A proline set among the hydrophobic side chains of a helical stretch marked the site on Rv0910, a toxin from Mycobacterium tuberculosis, where a nanobody was modelled to bind. Every structure and every shift in binding described here was computed, and none was measured.

Target sequence: MAKLSGSIDVPLPPEEAWMHASDLTRYREWLTIHKVWRSKLPEVLEKGTVVESYVEVKGMPNRIKWTIVRYKPPEGMTLNGDGVGGVKVKLIAKVAPKEHGSVVSFDVHLGGPALLGPIGMIVAAALRADIRESLQNFVTVFAG

Starting nanobody, numbered sequentially rather than by an antibody scheme: EVQLVESGGGLVQAGGSLRLFCAASGFDFDRSIMAWLRQAPGKRREWVALILRDDTTEYAKSVKDRFTISRDNAKNTVSLQMNSLKPEDTAIYFCAKVDLRGWLFSASWGQGTQVTVSS

This is the structural model for those sequences.
């Protein structure tokens, strides 16, 4: 199992940063691993919401069924992802206030039998770069 | 022909440091995923560290923050800096080239270099 994290200072109030981070309809604009939603997106997110996406990391595509297991706007949410081949992902998104804006962070936990050994190490290494780029894109798109 | 030659192993006291080197030839090193594995007596081979083409790295939990993998594309070498060594790090260490095709991988590795950590 691999654990990854990234954070970035966002020059927006926490409530506004949260609004953007939780807007699934705009994920294609900033989240590099996201390719397309494969399910209808709800108007309102809540604990128990299920959505499905097609993602790609380092040329390795997967279809992930995401379940929101914790939803606490404007502070954070946690999604559990179940992918093809036994891939397991936990995504923890957080927004914290800062004196002049907010901090947006992502923690990603990777696991499951498909990710044992070198495949899991390769995915974790590549995803760490994707998280960094995605957070930079977030600032550019919403605060730039 | 893929050739990987490890060196730099030896006997070191616990808490010490050692740097391993791997000379690579016979493939397009700059575009390759490189790694270090180890095998301790009576144990399964274990992936220790991995470095991508763009120098992004990943480590086994047991060695994270103690070991550093790096590559030199000009010299076709991979190295592993090992700090704060423990007796459980005693193993034969192998340099590996990893080939990835979708979700399938294969690896080539060298003869290995022995690292022995004494208390």
């Amino acid at each position: 199992m691999a654990k990854l994290s990234g954070s970035i200072d966002v020059p927006l109030p926490p409530e506004e940063a949260w609004m953007h981070a939780s807007d699934l309809t705009r994920y294609r604009e900033w989240l590099t691993i996201h390719k397309v939603w494969r399910s209808k997106l709800p108007e309102v997110l809540e604990k128990g919401t299920v959505v499905e996406s097609y993602v790609e990391v380092k040329g390795m595509p997967n279809r992930i069924k995401w379940t929101i297991v914790r939803y606490k706007p404007p502070e954070g949410m946690t999604l559990n992802g179940d992918g093809v081949g036994g891939v397991k992902v936990k995504l923890i998104a957080k927004v914290a206030p800062k004196e002049h804006g907010s901090v947006v962070s992502f923690d990603v936990h990777l696991g499951g039998p498909a990710l044992l050994g070198p495949i899991g190490m390769i995915v974790a290494a590549a995803l760490r770069a994707d998280i960094r780029e995605s957070l930079q894109n977030f600032v550019t798109v919403f605060a730039g | 022909e893929v050739q990987l030659v490890e060196s730099g192993g030896g006997l070191v006291q616990a808490g010490g440091s050692l740097r391993l080197f791997c000379a690579a030839s016979g493939f397009d090193f700059d575009r390759s995923i490189m790694a270090w594995l180890r095998q301790a007596p009576g144990k399964r081979r274990e992936w220790v560290a991995l470095i991508l083409r763009d120098d992004t790295t990943e480590y086994a939990k047991s060695v994270k923050d103690r070991f550093t993998i790096s590559r030199d594309n000009a010299k076709n070498t991979v190295s592993l800096q090992m700090n704060s060594l423990k007796p459980e790090d005693t193993a034969i260490y192998f340099c590996a080239k990893v080939d990835l095709r979708g979700w399938l991988f294969s690896a080539s590795w060298g003869q290995g270099t022995q690292v022995t950590v004494s208390s």

That proline, the target's P118, lay against the binder's framework W47 and CDR3 F105. CDR1 and CDR2 covered the target helix from M121 onward, while CDR3 reached across to the strands carrying target M60, N62 and V87.

The first design was E58→Y + F105→W. In CDR2, E58 had rested on target M121, A124 and A125 and formed a salt bridge with R128, while F105 had covered target P118 and I119. If tested, the pair was expected to come out ahead of the start, and it became the working design. In a shifted pose, Y58 lay on target M121, I122 and A125 without the salt bridge, and W105 added target G117. Binder L50 and V98 gained target P118, while L52 left target A125 and A126. Larger aromatic faces probably suited this hydrophobic helix, though neither change could be credited alone.

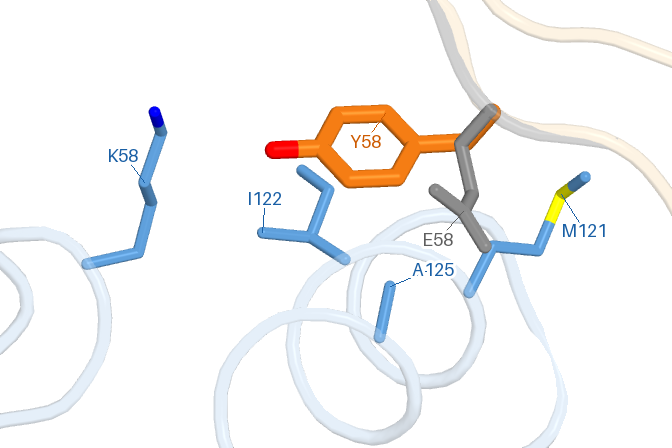
E58→Y near target K58, M121, I122 and A125, with the old binder laid onto the new pose, the old side chain gray, the new one orange and target residues blue. These views use one predicted model apiece and draw its polar contacts as dashes; the text goes by what most predictions agree on, which may be fewer bonds.

The next design was D28→T + R31→D + L104→R. The two CDR1 residues had made no steady contact, and L104 in CDR3 had only grazed target I119. The prediction was that this binder would bind no differently, so the changes were dropped. The new side chains stayed just as peripheral, which may explain the result, although binder L100 lost target I119.

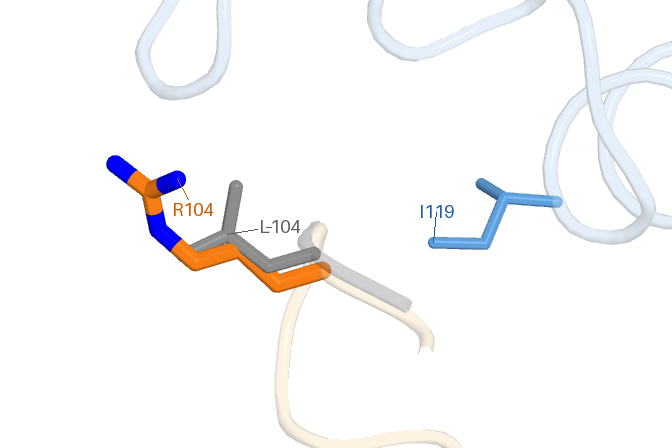
L104→R beside target I119.

D55→G + R101→S + W105→Y altered two loop residues with no lasting contact and the tryptophan over target G117, P118 and I119. The variant was predicted to bind about as well as the working design and was not kept. Y105 touched the same three residues, though binder V98 lost target P118. A smaller aromatic ring seemed adequate in this setting.

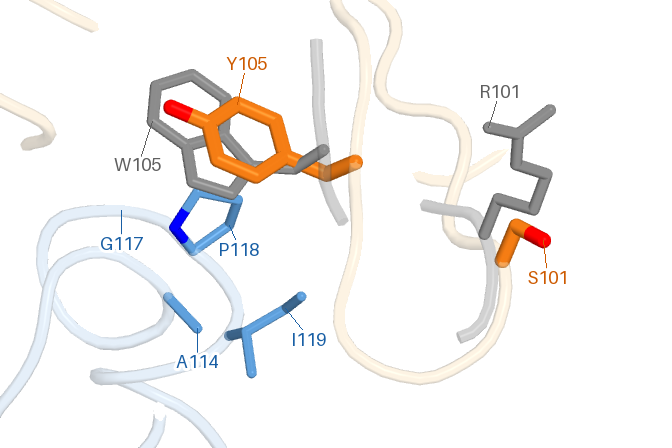
W105→Y and R101→S with target A114, G117, P118 and I119.

In L50→V + G102→M, the CDR2 leucine had sat on target P118 and I122, and the CDR3 glycine had brushed target M60 and I119. In the model, the pair appeared detrimental to binding and was set aside. V50 kept both contacts and added target M121, while M102 reached target N62 and V84. New contacts formed with target K58 and G85, but binder W103 no longer pressed on target P61 and I119. Disturbing that tryptophan may have cost more than the additions returned.

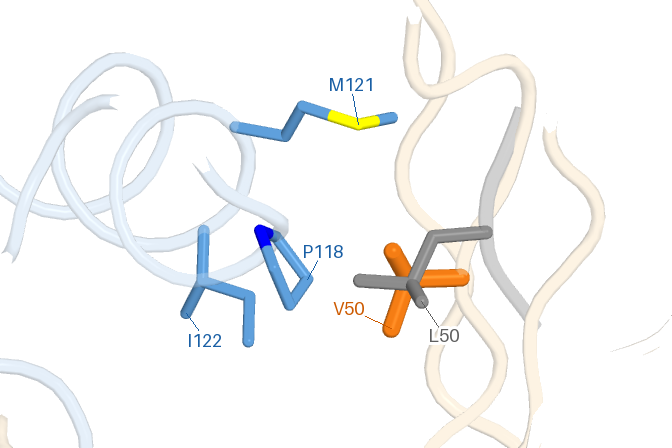
L50→V with target P118, M121 and I122.

L50→G + W103→Y + W105→Y changed two residues on the target helix along with CDR3's W103, which had nestled among target M60, P61, N62, V87, L115, I119 and V123 and hydrogen-bonded to the P61 backbone. With these changes present, the binder's hold was predicted to loosen greatly, and they were discarded. No reliable pose emerged. Shrinking three interface side chains at once probably removed too much hydrophobic surface.

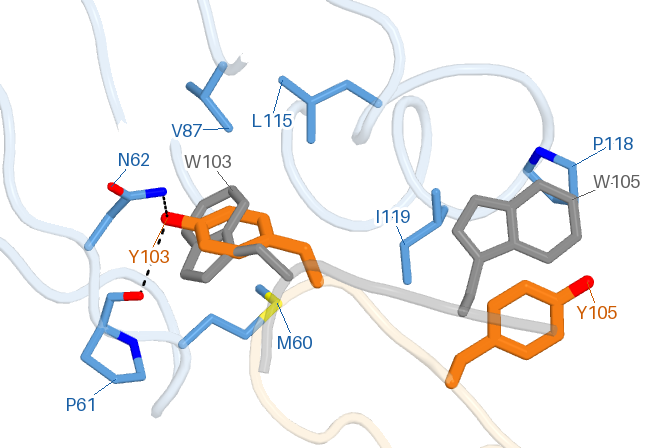
W103→Y and W105→Y with target M60, P61, N62, V87, L115, P118 and I119.

L104→R was then made alone, replacing the leucine that skimmed target I119. It was expected to come out ahead in a test, and it joined the working design. The arginine also only skimmed I119, so the contacts did not explain the gain. Its earlier pairing with the two CDR1 changes had shown no such benefit.

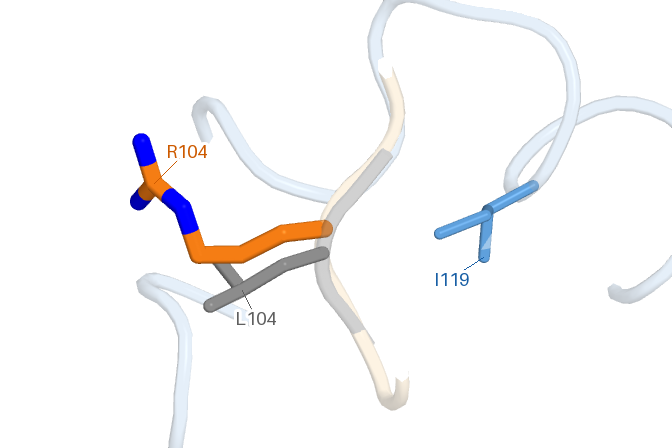
L104→R next to target I119.

R101→G + G102→L + S106→T changed three CDR3 residues, of which only G102 had even lightly met the target, at M60 and I119. The computed verdict was slightly better binding, and all three were carried forward. L102 settled on target M60, G101 grazed target I119, and binder L100 gained target P118; T106 made no steady contact. Leucine against methionine was a plausible hydrophobic gain, but its share was not isolated.

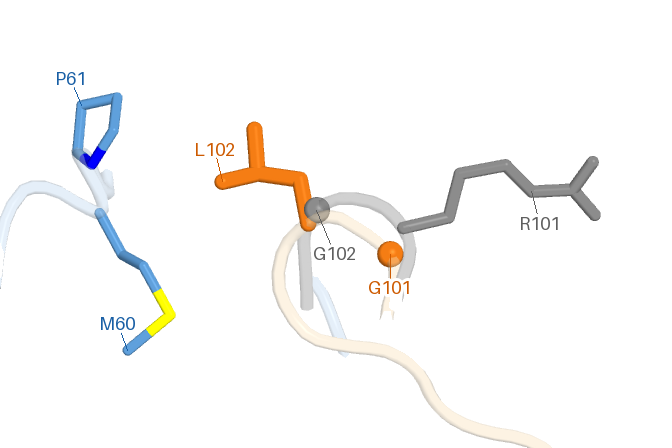
G102→L and R101→G with target M60 and P61.

Y58→I + R104→Y replaced the tyrosine on target M121, I122 and A125 and the arginine at the edge of target I119. The variant was predicted to bind about as avidly as the working design, which stayed unchanged. I58 kept all three contacts, and Y104 remained marginal. Binder W105 gained a hydrogen bond to the target's L116 backbone, W47 and L52 added helix contacts, and L100 lost target P118. Position 58 seemed to need nonpolar surface more than a ring as such.

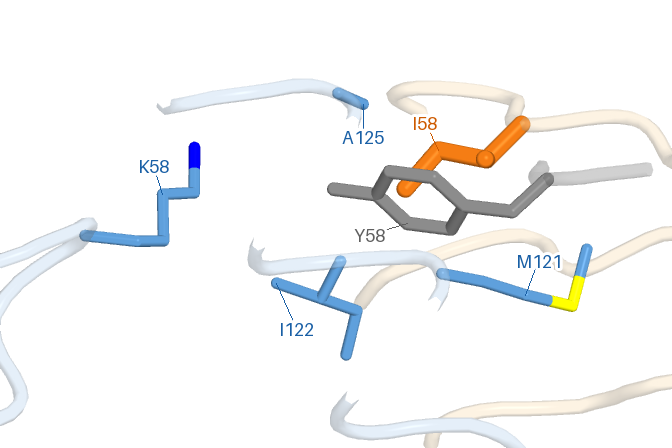
Y58→I with target K58, M121, I122 and A125.

In L100→M + R104→G + W105→Y, the leucine had leaned on target P118, the arginine had grazed I119, and the tryptophan had spanned G117 to I119. The combination appeared highly detrimental to predicted binding and was dropped. The complex could not be placed with confidence. Since Y105 had been tolerated once before, the cause may have been M100, extra loop flexibility from a glycine beside binder W103, or the changes acting together.

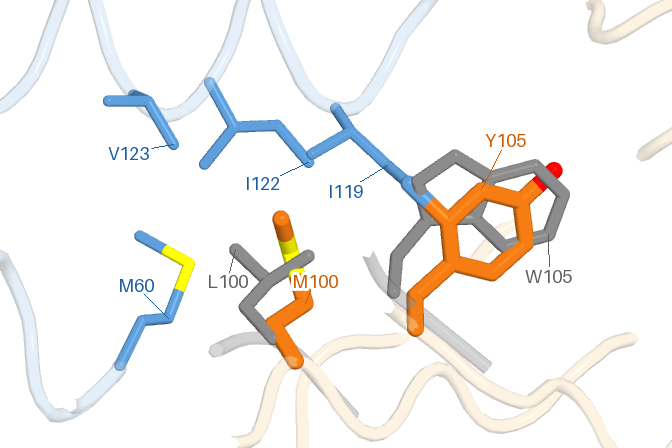
L100→M and W105→Y with target M60, I119, I122 and V123, the old binder laid onto the new pose.

Y59→D changed a CDR2 residue in glancing contact with target M121. With the aspartate present, the binder's grip was expected to hold steady, and the working design stayed as it was. D59 met M121 just as lightly, suggesting that this ring had contributed little.

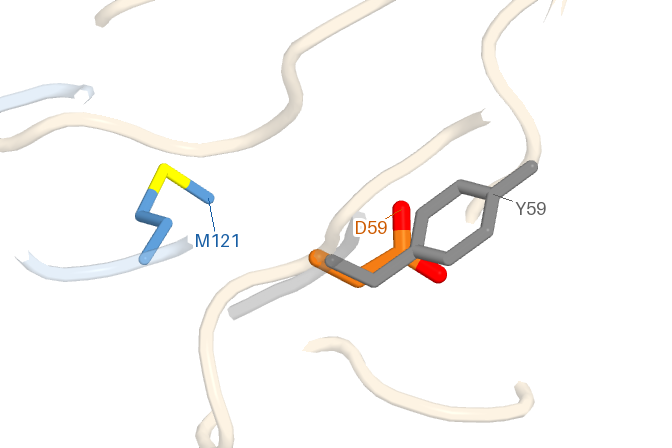
Y59→D beside target M121.

L50→M + Y59→V changed that same tyrosine and the leucine on target P118 and I122. If tested, the pair was expected to fall behind the working design, so it was not kept. Both new residues had the same partners as the old, leaving the loss unexplained by contacts. Given the tolerance for aspartate at 59, a preference for leucine's shape at 50 was one possible reading.

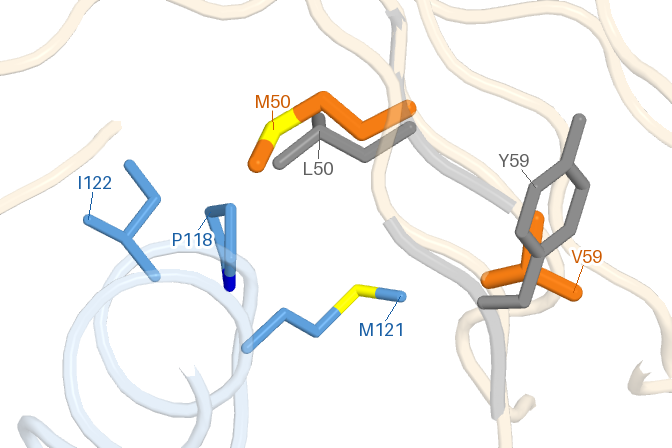
L50→M and Y59→V with target P118, M121 and I122.

R104→Y on its own replaced the arginine that brushed target I119. The binder was predicted to bind no differently, and the arginine stayed. Y104 brushed I119 in the same way, so the earlier gain at this position probably did not depend on positive charge.

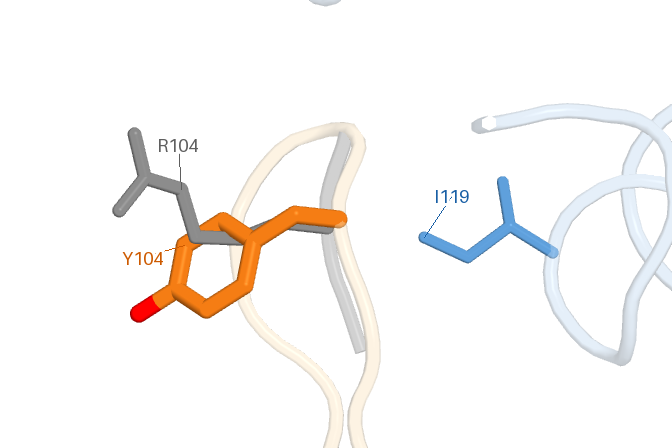
R104→Y beside target I119.

L52→W + L100→Y + G101→F put aromatics where L52 had skimmed target I122, L100 had rested on target P118 and G101 had grazed target I119. The variant was predicted to bind far less avidly and was discarded. W52 reached target K58, M60 and I122, Y100 met target M60 and I119, and F101 found no steady partner. Binder D54 and T56 made polar contacts with target K58, but binder Y58, L102 and W103 lost target M121, M60 and L115, respectively. The added bulk may have crowded out better-fitting contacts.

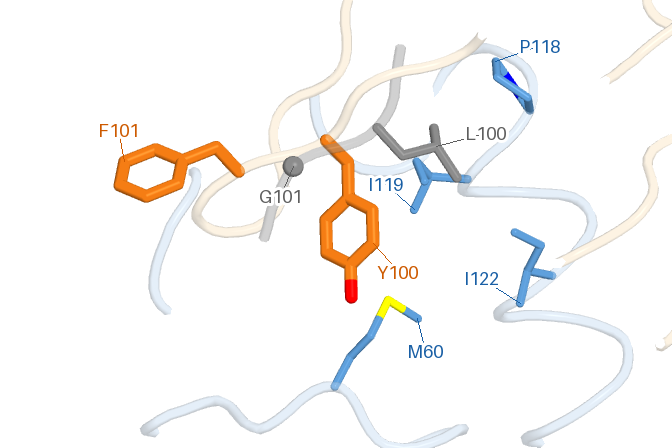
L100→Y and G101→F with target M60, P118, I119 and I122.

W103→L changed only the tryptophan lodged between the target's strands and helical stretch and bonded to its P61 backbone. In the model this appeared severely detrimental to binding, and the tryptophan was retained. No dependable pose was found. Leucine, though hydrophobic, lacked the indole's broad face and its hydrogen-bond donor, and either could have mattered.

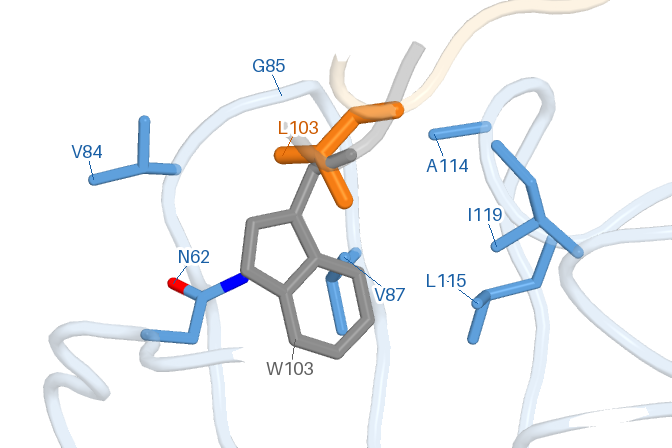
W103→L with target N62, V84, G85, V87, A114, L115 and I119.

R53→S replaced a CDR2 arginine that had no stable contact with the target. With serine there, the binder's hold was predicted to loosen, and the change was dropped. S53 made no steady contact either, but binder L100 lost target P118. An indirect effect on loop shape was possible, though the contacts gave no clear reason.

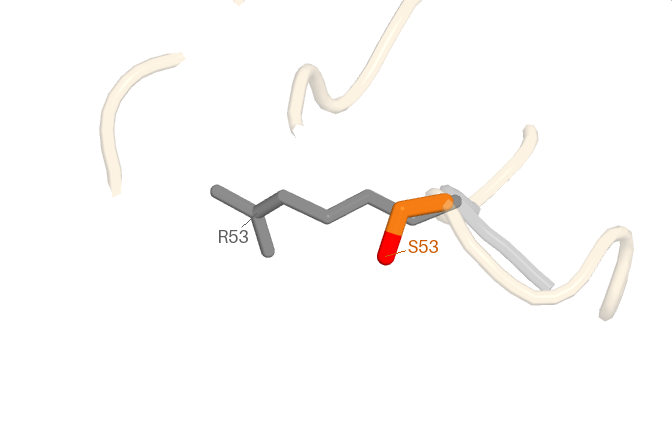
R53→S, with no target residue close enough to be drawn.

W103→V + R104→Y exchanged the tryptophan between target M60, V87 and L115 and its neighbour at the fringe of target I119. In a test, the pair was expected to finish far behind the working design, and it was set aside. Modelling gave no trustworthy pose. Because R104→Y alone had been neutral, the small valine was the likely cause.

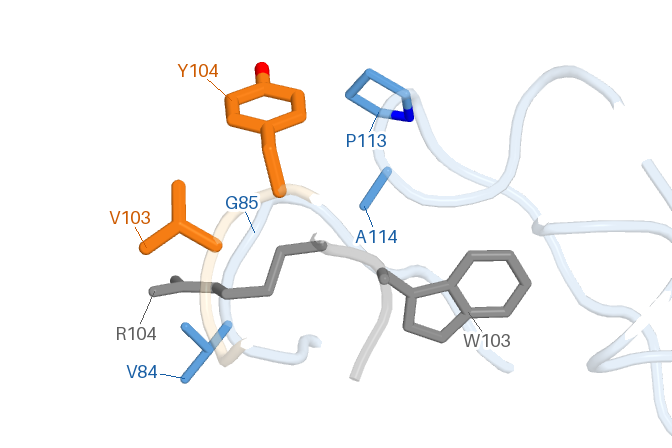
W103→V and R104→Y with target V84, G85, P113 and A114, the old binder laid onto the new pose.

D28→T + D55→G + R104→S changed two aspartates without steady contacts and the arginine grazing target I119. The computed verdict was no difference in binding, and the working design stood. T28 and G55 stayed off the interface and S104 still grazed I119, although binder W103 lost target L115. These peripheral positions seemed tolerant of small side chains.

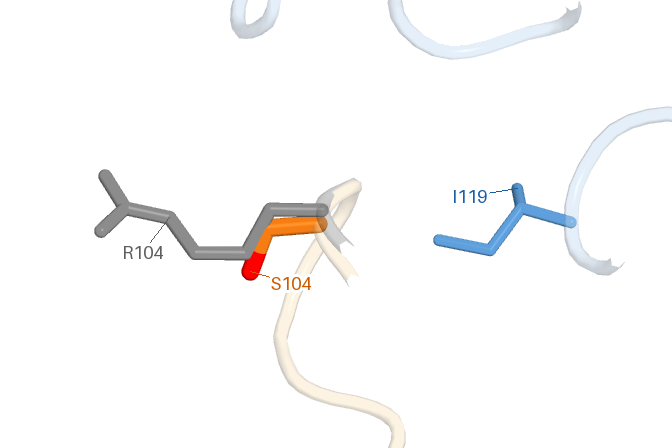
R104→S beside target I119.

The best design overall carried E58→Y + R101→G + G102→L + L104→R + F105→W + S106→T. It was predicted to bind far better than the start, with moderate confidence in the modelled interface.

Final sequence: EVQLVESGGGLVQAGGSLRLFCAASGFDFDRSIMAWLRQAPGKRREWVALILRDDTTYYAKSVKDRFTISRDNAKNTVSLQMNSLKPEDTAIYFCAKVDLGLWRWTASWGQGTQVTVSS

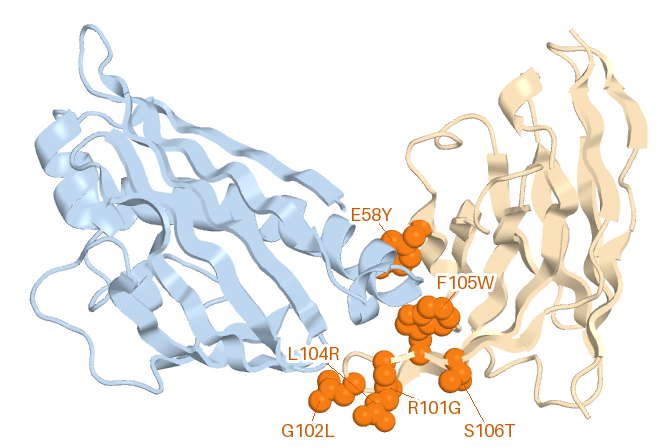
The final complex, with the target pale blue, the binder pale orange and the side chains that differ from the start as orange spheres.

The predictions favored a largely hydrophobic binder surface anchored by W103, which filled the space between the target's strands and helical stretch and hydrogen-bonded to the P61 backbone. Around target P118 they favored binder W47, L50, V98, L100 and an aromatic at 105, with tryptophan in the best design. Tyrosine or isoleucine at binder 58 suited target M121, I122 and A125, and leucine at 102 plausibly helped against target M60. Binder 104 did better with arginine than leucine but also accepted tyrosine and, alongside other changes, serine. The predictions argued against replacing W103 or giving up R53 for serine, even though that arginine made no steady contact. Less certainly, since these changes came only in groups, they also argued against replacing L50 or L100, or loading positions 52, 100 and 101 with aromatics together.